# A helical minibinder for the exodeoxyribonuclease VII small subunit

Target sequence: MAANQPKSKKNYRQLSAELSEVLDWFDSEEVDLDEAIVKYQEAMKLIEQMEIYLKTAENKIHKISASFSK

Starting binder sequence: MSSEKKLIKFLGRLLSILHKGGVPPEVMLDVIREILGGEDPLEVVEEIIEEYIEDPEDREEFKESAEEIQEALEELAEE

Predicted complex (target, then binder):
Amino acid sequence: MAANQPKSKKNYRQLSAELSEVLDWFDSEEVDLDEAIVKYQEAMKLIEQMEIYLKTAENKIHKISASFSK
Amino acid sequence: MSSEKKLIKFLGRLLSILHKGGVPPEVMLDVIREILGGEDPLEVVEEIIEEYIEDPEDREEFKESAEEIQEALEELAEE
């Protein structure tokens, strides 16, 4: 077990890259339903995390922009 | 040859196309929810094309994927 596990959340670029890798699997010819379900669930989870990331970032940016409106 | 397999594979492909086309994740989620909720996949995809996708190659891929999903959903509806 790595004792120095990263404590930060993945940033948007990392989530996007992981999503691309998971979704590339769907470009192949596979018919295993169990595997497809797992990959689909992983993709949906990543997309949800990306949505949350953007909504949180938008709120922070609006607060920062309001601070800079001088 | 399960309709569920066809559906989930095509949904994954649709997500791949949306992601490559730069569609925001909240819109990607809405697309999936609408299609699984019974909306016409072609109608849903056409709205996305109008708002987010200008590349003709991407537009064609979107339409092809929507047709595949529509066929899979029709098969499931016959159950």
């Amino acid at each position: 077990m790595a004792a120095n596990q990263p404590k930060s959340k993945k940033n948007y670029r990392q989530l996007s890259a992981e999503l691309s890798e998971v979704l590339d699997w769907f470009d192949s010819e596979e018919v295993d339903l169990d595997e497809a379900i797992v990959k689909y669930q992983e993709a949906m989870k990543l997309i949800e995390q990306m949505e949350i990331y953007l909504k949180t970032a938008e709120n922070k940016i609006h607060k920062i922009s309001a601070s800079f409106s001088k | 040859m399960s309709s569920e397999k066809k559906l989930i594979k095509f949904l994954g492909r649709l997500l791949s196309i949306l992601h490559k086309g730069g569609v925001p994740p909240e819109v990607m989620l809405d697309v999936i929810r609408e299609i699984l909720g019974g909306e016409d996949p072609l109608e849903v995809v056409e709205e996305i094309i109008e708002e987010y996708i200008e590349d003709p190659e991407d537009r064609e891929e979107f339409k092809e994927s929507a047709e595949e999903i529509q066929e899979a959903l029709e098969e499931l509806a016959e159950e």

The target was the exodeoxyribonuclease VII small subunit from an unclassified Candidatus Saccharibacteria organism. Its mostly helical site had a hydrophobic middle, including Leu23, Phe26, Tyr40, Met44 and Ile47, bordered by acidic residues such as Asp24, Asp27, Glu48 and Glu51. The starting binder met this surface with two helices: Ile8, Leu11, Leu15 and His19 were among the contacts from helix 1, and Pro25, Met28 and Leu29 among those from helix 2.

All structures and binding changes were computed rather than measured, with each outcome reflecting how a structure prediction model rated that variant's interface. Each mutant was built on and compared with the template, meaning the best design up to that point.

## The hydrophobic middle and the Glu51 edge

The first mutant combined Arg13Lys and Leu15Trp, and was a far poorer predicted binder. In the template, Arg13 had rested on target Phe26, and Leu15 on target Leu23, Tyr40 and Ile47. The mutant could not be placed reliably on the target. Tryptophan may have been too bulky for the leucine's space, but neither swap was tested alone.

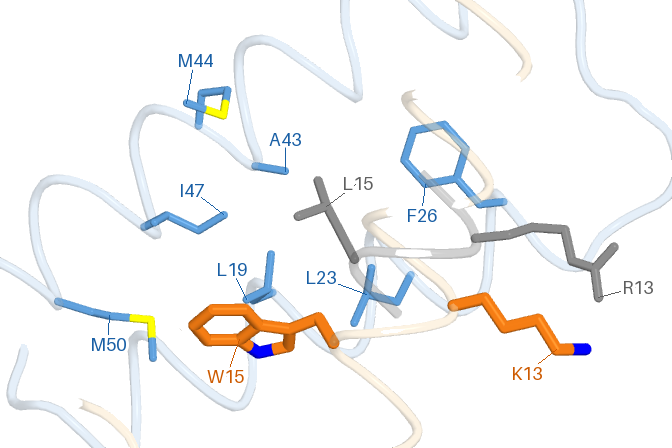
Leu15Trp and Arg13Lys, with old side chains in gray, new ones in orange, and target residues including Leu23, Phe26 and Ile47 in blue. The close-ups each come from a single predicted structure, whose polar contacts are dashed; only those that persist from model to model count as bonds in the text.

With Glu26His and Met28Ala, computed binding went down sharply. Binder Glu26 had sat against the like-charged target Glu51, and binder Met28 had touched target Ile47. No dependable pose emerged, so it was only an inference that lost hydrophobic packing outweighed any relief of repulsion.

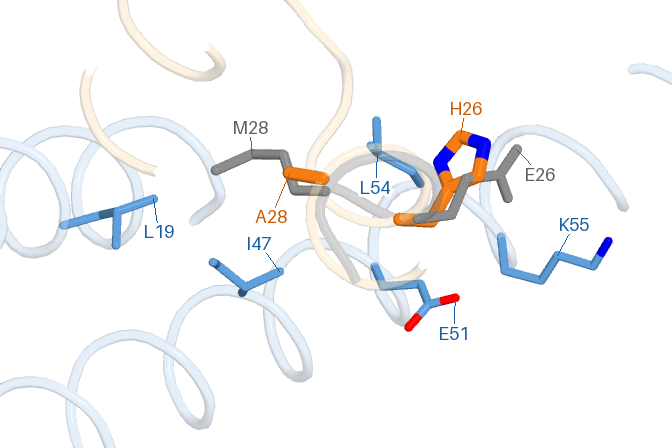
Glu26His and Met28Ala near target Ile47, Glu51 and Leu54.

Pro25Ile with Leu29Arg was predicted to be strongly deleterious. Binder Arg29 formed a salt bridge to target Glu51, but gave up the leucine's packing on target Met44, Ile47, Glu48 and Glu51. Binder Ile25 reached target Ile47 and Met50, where proline had covered Met50, Glu51 and Leu54. The new charge pairing apparently could not replace that broad fit.

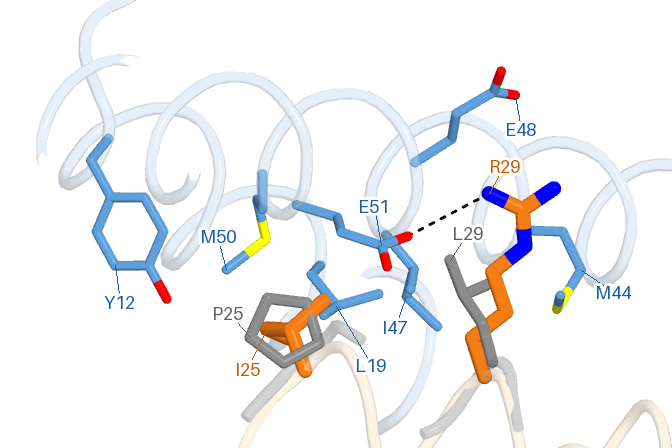
Pro25Ile and Leu29Arg with target Met44, Ile47, Met50 and Glu51.

Ile32Glu and Ile48Val improved predicted binding, and this mutant became the template. Binder Ile32 had only grazed target Tyr40 and Met44, whereas Glu32 packed on both and hydrogen-bonded to the tyrosine. Binder Leu15 also gained contact with target Met44. Binder position 48, in helix 3, made no steady target contact, so the glutamate was the likelier contributor, though it was not isolated.

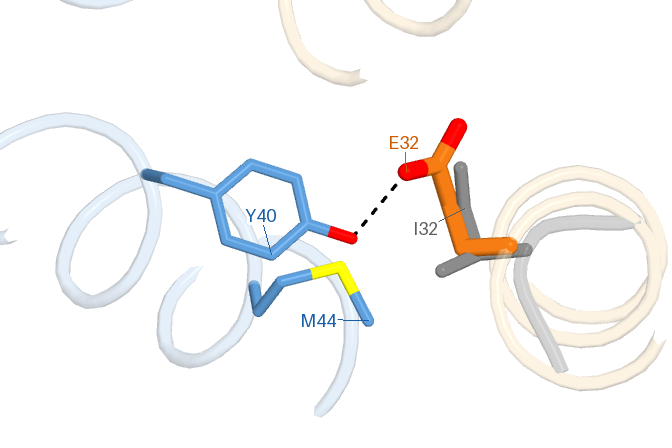
Ile32Glu beside target Tyr40 and Met44.

Predicted binding was greatly reduced by Arg13Leu and Pro25Asp, and the mutant's placement was uncertain. Binder Arg13 had hydrogen-bonded to the backbone of target Phe26, which a leucine side chain cannot do. Binder Pro25 had lain against target Met50, Glu51 and Leu54, probably an awkward setting for a negative charge.

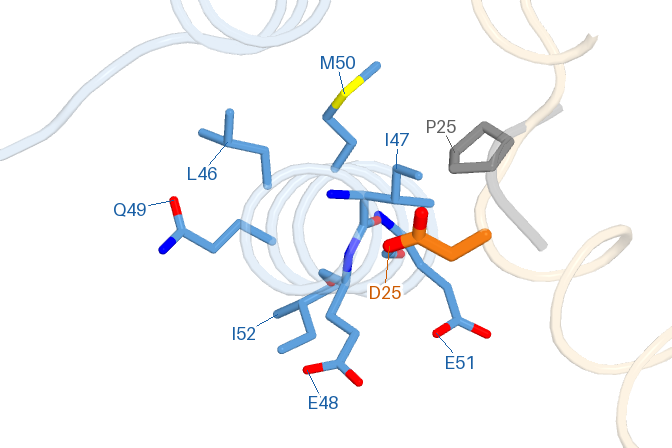
Pro25Asp laid onto the template's pose, near target Ile47, Met50 and Glu51.

The Leu11Val and Leu15Gln mutant was a poorer predicted binder. Binder Val11 still touched target Tyr40, but Gln15 kept only target Leu23, losing Tyr40, Met44 and Ile47. A polar amide seemed ill suited to this hydrophobic spot.

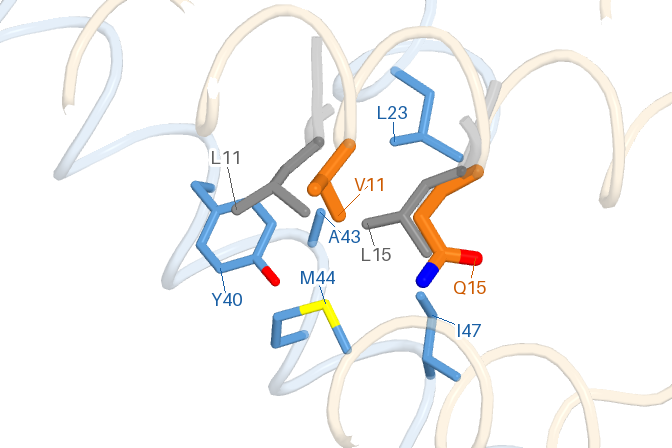
Leu15Gln and Leu11Val among target Leu23, Tyr40, Met44 and Ile47.

Ile8Val with Glu26Gln was predicted to be neutral, and neither swap was kept. Binder Val8 retained contact with target Ala36 and Ile37 and also touched Tyr40. Binder Gln26 stayed against target Glu51 without the like charge, suggesting that the repulsion had cost little, unless the two swaps offset each other.

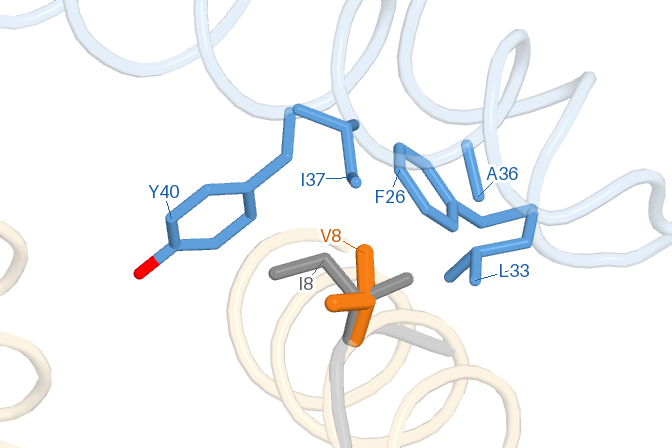
Ile8Val with target Ala36, Ile37 and Tyr40.

Computed binding went down with Leu15Met and Leu29Phe. Binder Met15 lost target Tyr40, while binder Phe29 held only target Met44 and no longer reached Ile47, Glu48 or Glu51. Both replacements were hydrophobic, so shape appeared to matter as well as chemistry.

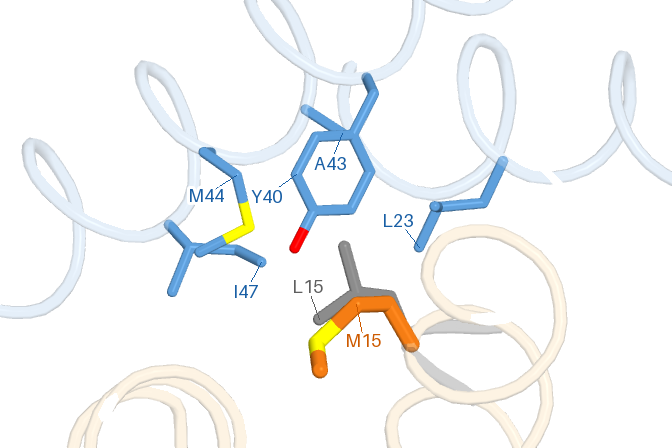
Leu15Met amid target Leu23, Tyr40, Met44 and Ile47.

## The Ser16 to Asp27 stretch and the adjoining core

Ser16His and His19Asp left predicted binding essentially unchanged, so the template stayed. Binder Ser16 had hydrogen-bonded to target Asp27, and histidine added bonds to target Asp24 and the Leu23 backbone. Binder Asp19 kept a hydrogen bond to target Ser20 but lost target Ser16 and Leu19. Gains at one position may have cancelled losses at the other.

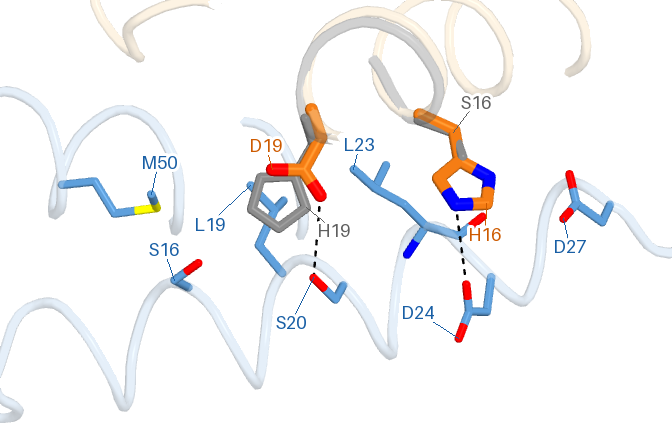
His19Asp and Ser16His facing target Ser20, Leu23, Asp24 and Asp27.

Ser16Lys with Leu18Met was predicted to be beneficial, and both swaps were carried forward. Binder Lys16 formed salt bridges with target Asp24 and Asp27 and lay against Leu23, although binder Lys20 lost its own bridge to Asp27. A long, positive side chain plausibly suited this acidic edge. Binder Met18 had no steady target contact, but an indirect contribution could not be excluded.

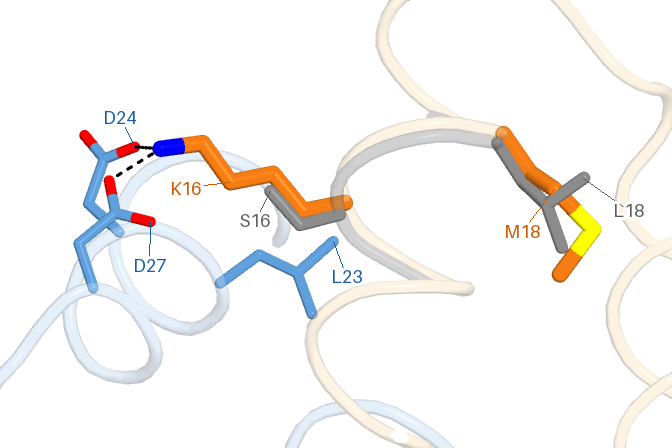
Ser16Lys and Leu18Met with target Leu23, Asp24 and Asp27.

Gly12Ile and Pro25Met gave a much poorer predicted binder. Binder Ile12 pressed on target Leu23, Phe26 and Tyr40, which glycine had scarcely reached, while binder Leu15 lost Tyr40 and binder Arg13 lost a salt bridge to target Asp27. Binder Met25 gained target Ile47 but lost Tyr12 and Leu54. The added bulk may have displaced existing contacts.

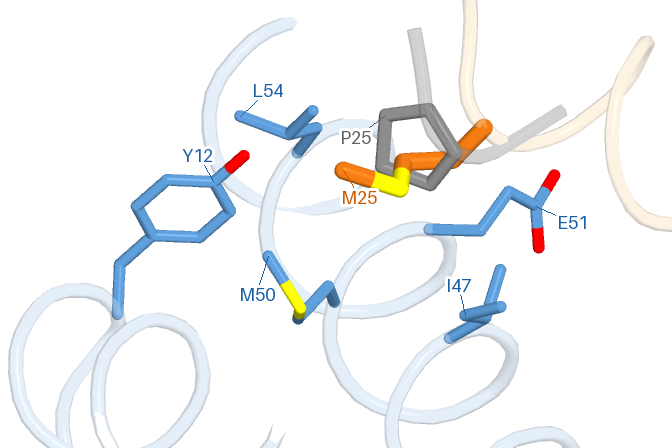
Pro25Met near target Tyr12, Ile47, Met50 and Leu54.

Leu15Ile together with His19Arg reduced predicted binding. Binder Ile15 no longer touched target Met44, and binder Arg19 lost the hydrogen bond to target Ser20 and the packing on target Ser16 and Leu23. Either change could have loosened helix 1, since even leucine's isomer branches at a different point.

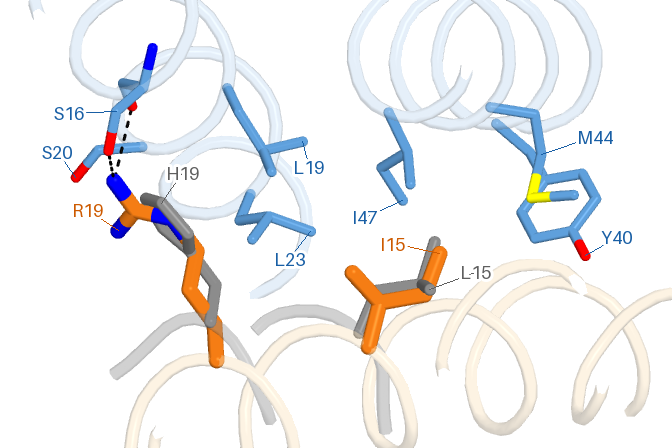
His19Arg and Leu15Ile with target Ser16, Ser20, Leu23 and Met44.

Met28Tyr and Glu32Gln were predicted to be deleterious as a pair. Binder Tyr28 still met target Ile47, and binder Gln32 packed on target Tyr40 and Met44 but made no hydrogen bond to the tyrosine. Binder Leu15 also lost Met44. The missing bond or the larger ring at position 28 could have been responsible.

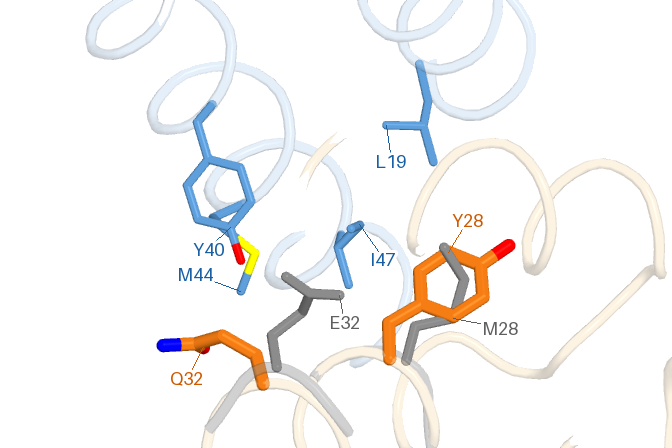
Glu32Gln and Met28Tyr beside target Tyr40, Met44 and Ile47.

Computed binding held about level with Lys5Leu and His19Tyr, which were not retained. Binder Leu5 traded a hydrogen bond to the backbone of target Val31 for packing on that residue. Binder Tyr19 lost the bond to target Ser20, yet still bonded to target Ser16 and covered Leu19, Ser20 and Leu23, perhaps preserving enough of the histidine's role.

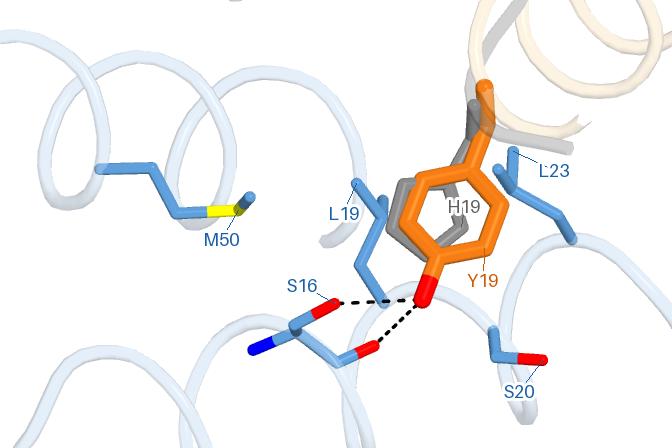
His19Tyr against target Ser16, Leu19, Ser20 and Leu23.

The mutant carrying Glu4Met and Pro25Met was a poorer predicted binder. Binder position 4 touched target Leu33 either way. Binder Met25 again lost target Tyr12 and Leu54, and binder His19 came away from target Ser16. This suggested that the compact proline helped seat that end of the interface.

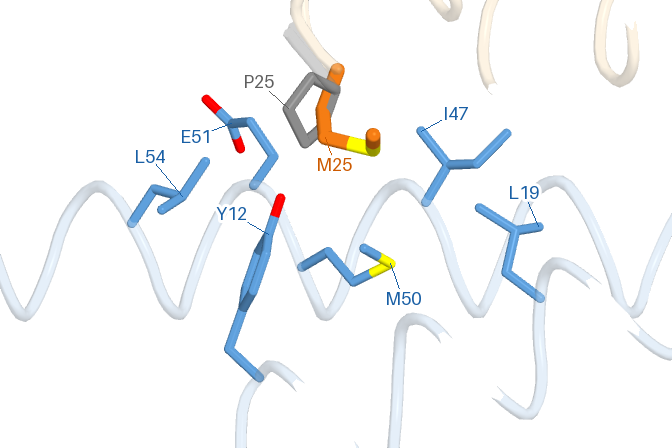
Pro25Met with target Tyr12, Leu19, Met50 and Leu54.

Met28Ile with Glu32Arg was predicted to be neutral, leaving the template in place. Binder Ile28 kept target Ile47, and binder Arg32 still hydrogen-bonded to target Tyr40 and touched Met44. Tolerance of this charge reversal implied that the hydrogen bond mattered more than the sign of the charge.

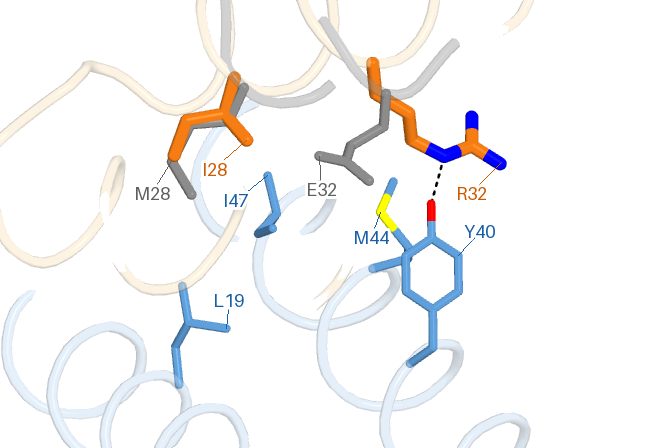
Glu32Arg and Met28Ile near target Tyr40, Met44 and Ile47.

## The Ser28 to Val31 loop and the face of helix 1

With Lys5Ala and Ser65Ile, computed binding went up, and the pair entered the template. Binder Ala5 kept target Leu33 but lost the hydrogen bond to the Val31 backbone, while binder Lys9 gained bonds to the backbone of target Ser28 and Glu29. The smaller residue may have let Lys9 engage the loop. Binder Ile65, in helix 4, had no steady target contact, and its share remained unknown.

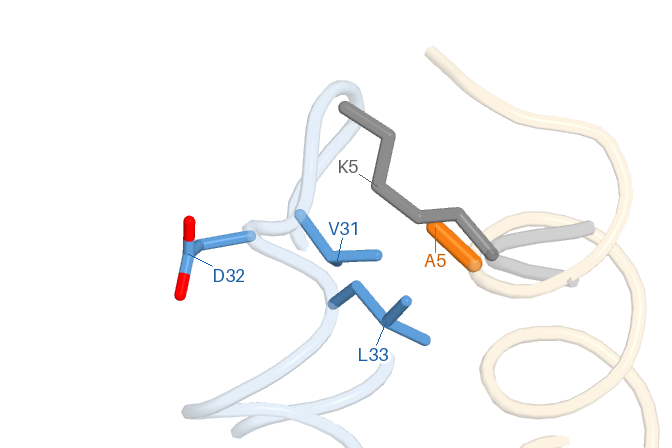
Lys5Ala next to target Val31, Asp32 and Leu33.

Predicted binding was reduced by Gly12Met and Glu43Arg. Binder Met12 reached target Val22, Leu23, Phe26, Lys39, Tyr40 and Ala43, but binder Lys9 lost its hold on the loop. Binder position 43 made no steady target contact before or after. Filling the space beside the glycine may have pushed helix 1 away from the loop.

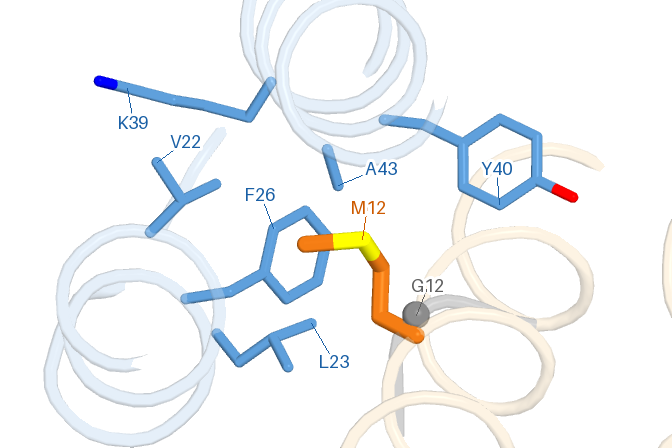
Gly12Met among target Val22, Leu23, Phe26 and Tyr40.

Gly12Met paired with His19Phe was predicted to be strongly deleterious. Binder Met12 made the same contacts, and binder Lys9 again released the loop. Binder Phe19 kept the histidine's packing but could not hydrogen-bond to target Ser16 or Ser20, which may explain the steeper fall.

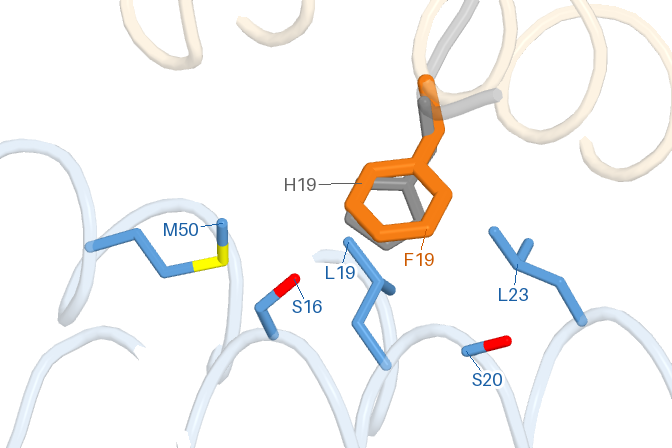
His19Phe facing target Ser16, Leu19, Ser20 and Leu23.

## The whole interface

The best design was the Lys5Ala and Ser65Ile mutant, which also carried Ile32Glu, Ile48Val, Ser16Lys and Leu18Met. It was a far better predicted binder than the start, with a confidently modelled interface.

Final binder sequence: MSSEAKLIKFLGRLLKIMHKGGVPPEVMLDVEREILGGEDPLEVVEEVIEEYIEDPEDREEFKEIAEEIQEALEELAEE

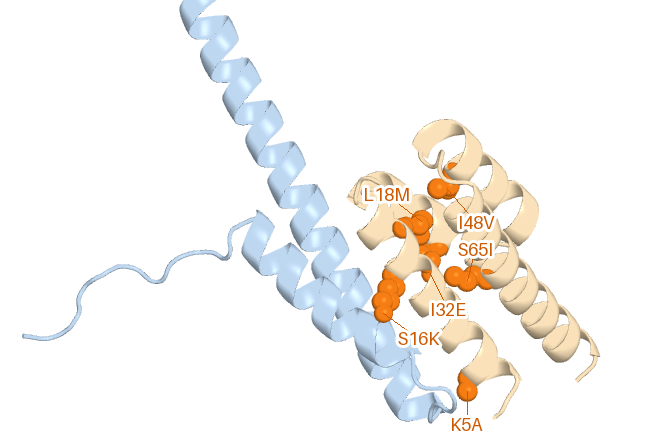
The final complex, with the target in pale blue, the binder in pale orange and side chains that differ from the start as orange spheres.

The predictions favored a closely fitted hydrophobic center: binder Leu15 on target Leu23, Tyr40, Met44 and Ile47, binder Leu29 across target Met44 to Glu51, and binder Pro25 against target Tyr12, Met50 and Leu54. Medium-sized hydrophobic residues at binder positions 8, 11 and 28 supported it.

Around that center, they favored specific polar partners on the binder. These were a lysine at 16 for target Asp24 and Asp27, a hydrogen-bonding ring at 19 for the target serines, and a side chain at 32 able to bond to target Tyr40. A small residue at binder position 5 accompanied the bonds from Lys9 to the target loop.

Because swaps came in pairs, these preferences remained inferences. On that basis, the predictions argued against bulk in place of binder Gly12, replacing Leu15, Pro25 or Leu29, using alanine or tyrosine at 28, and giving up all hydrogen bonding at 19 or 32.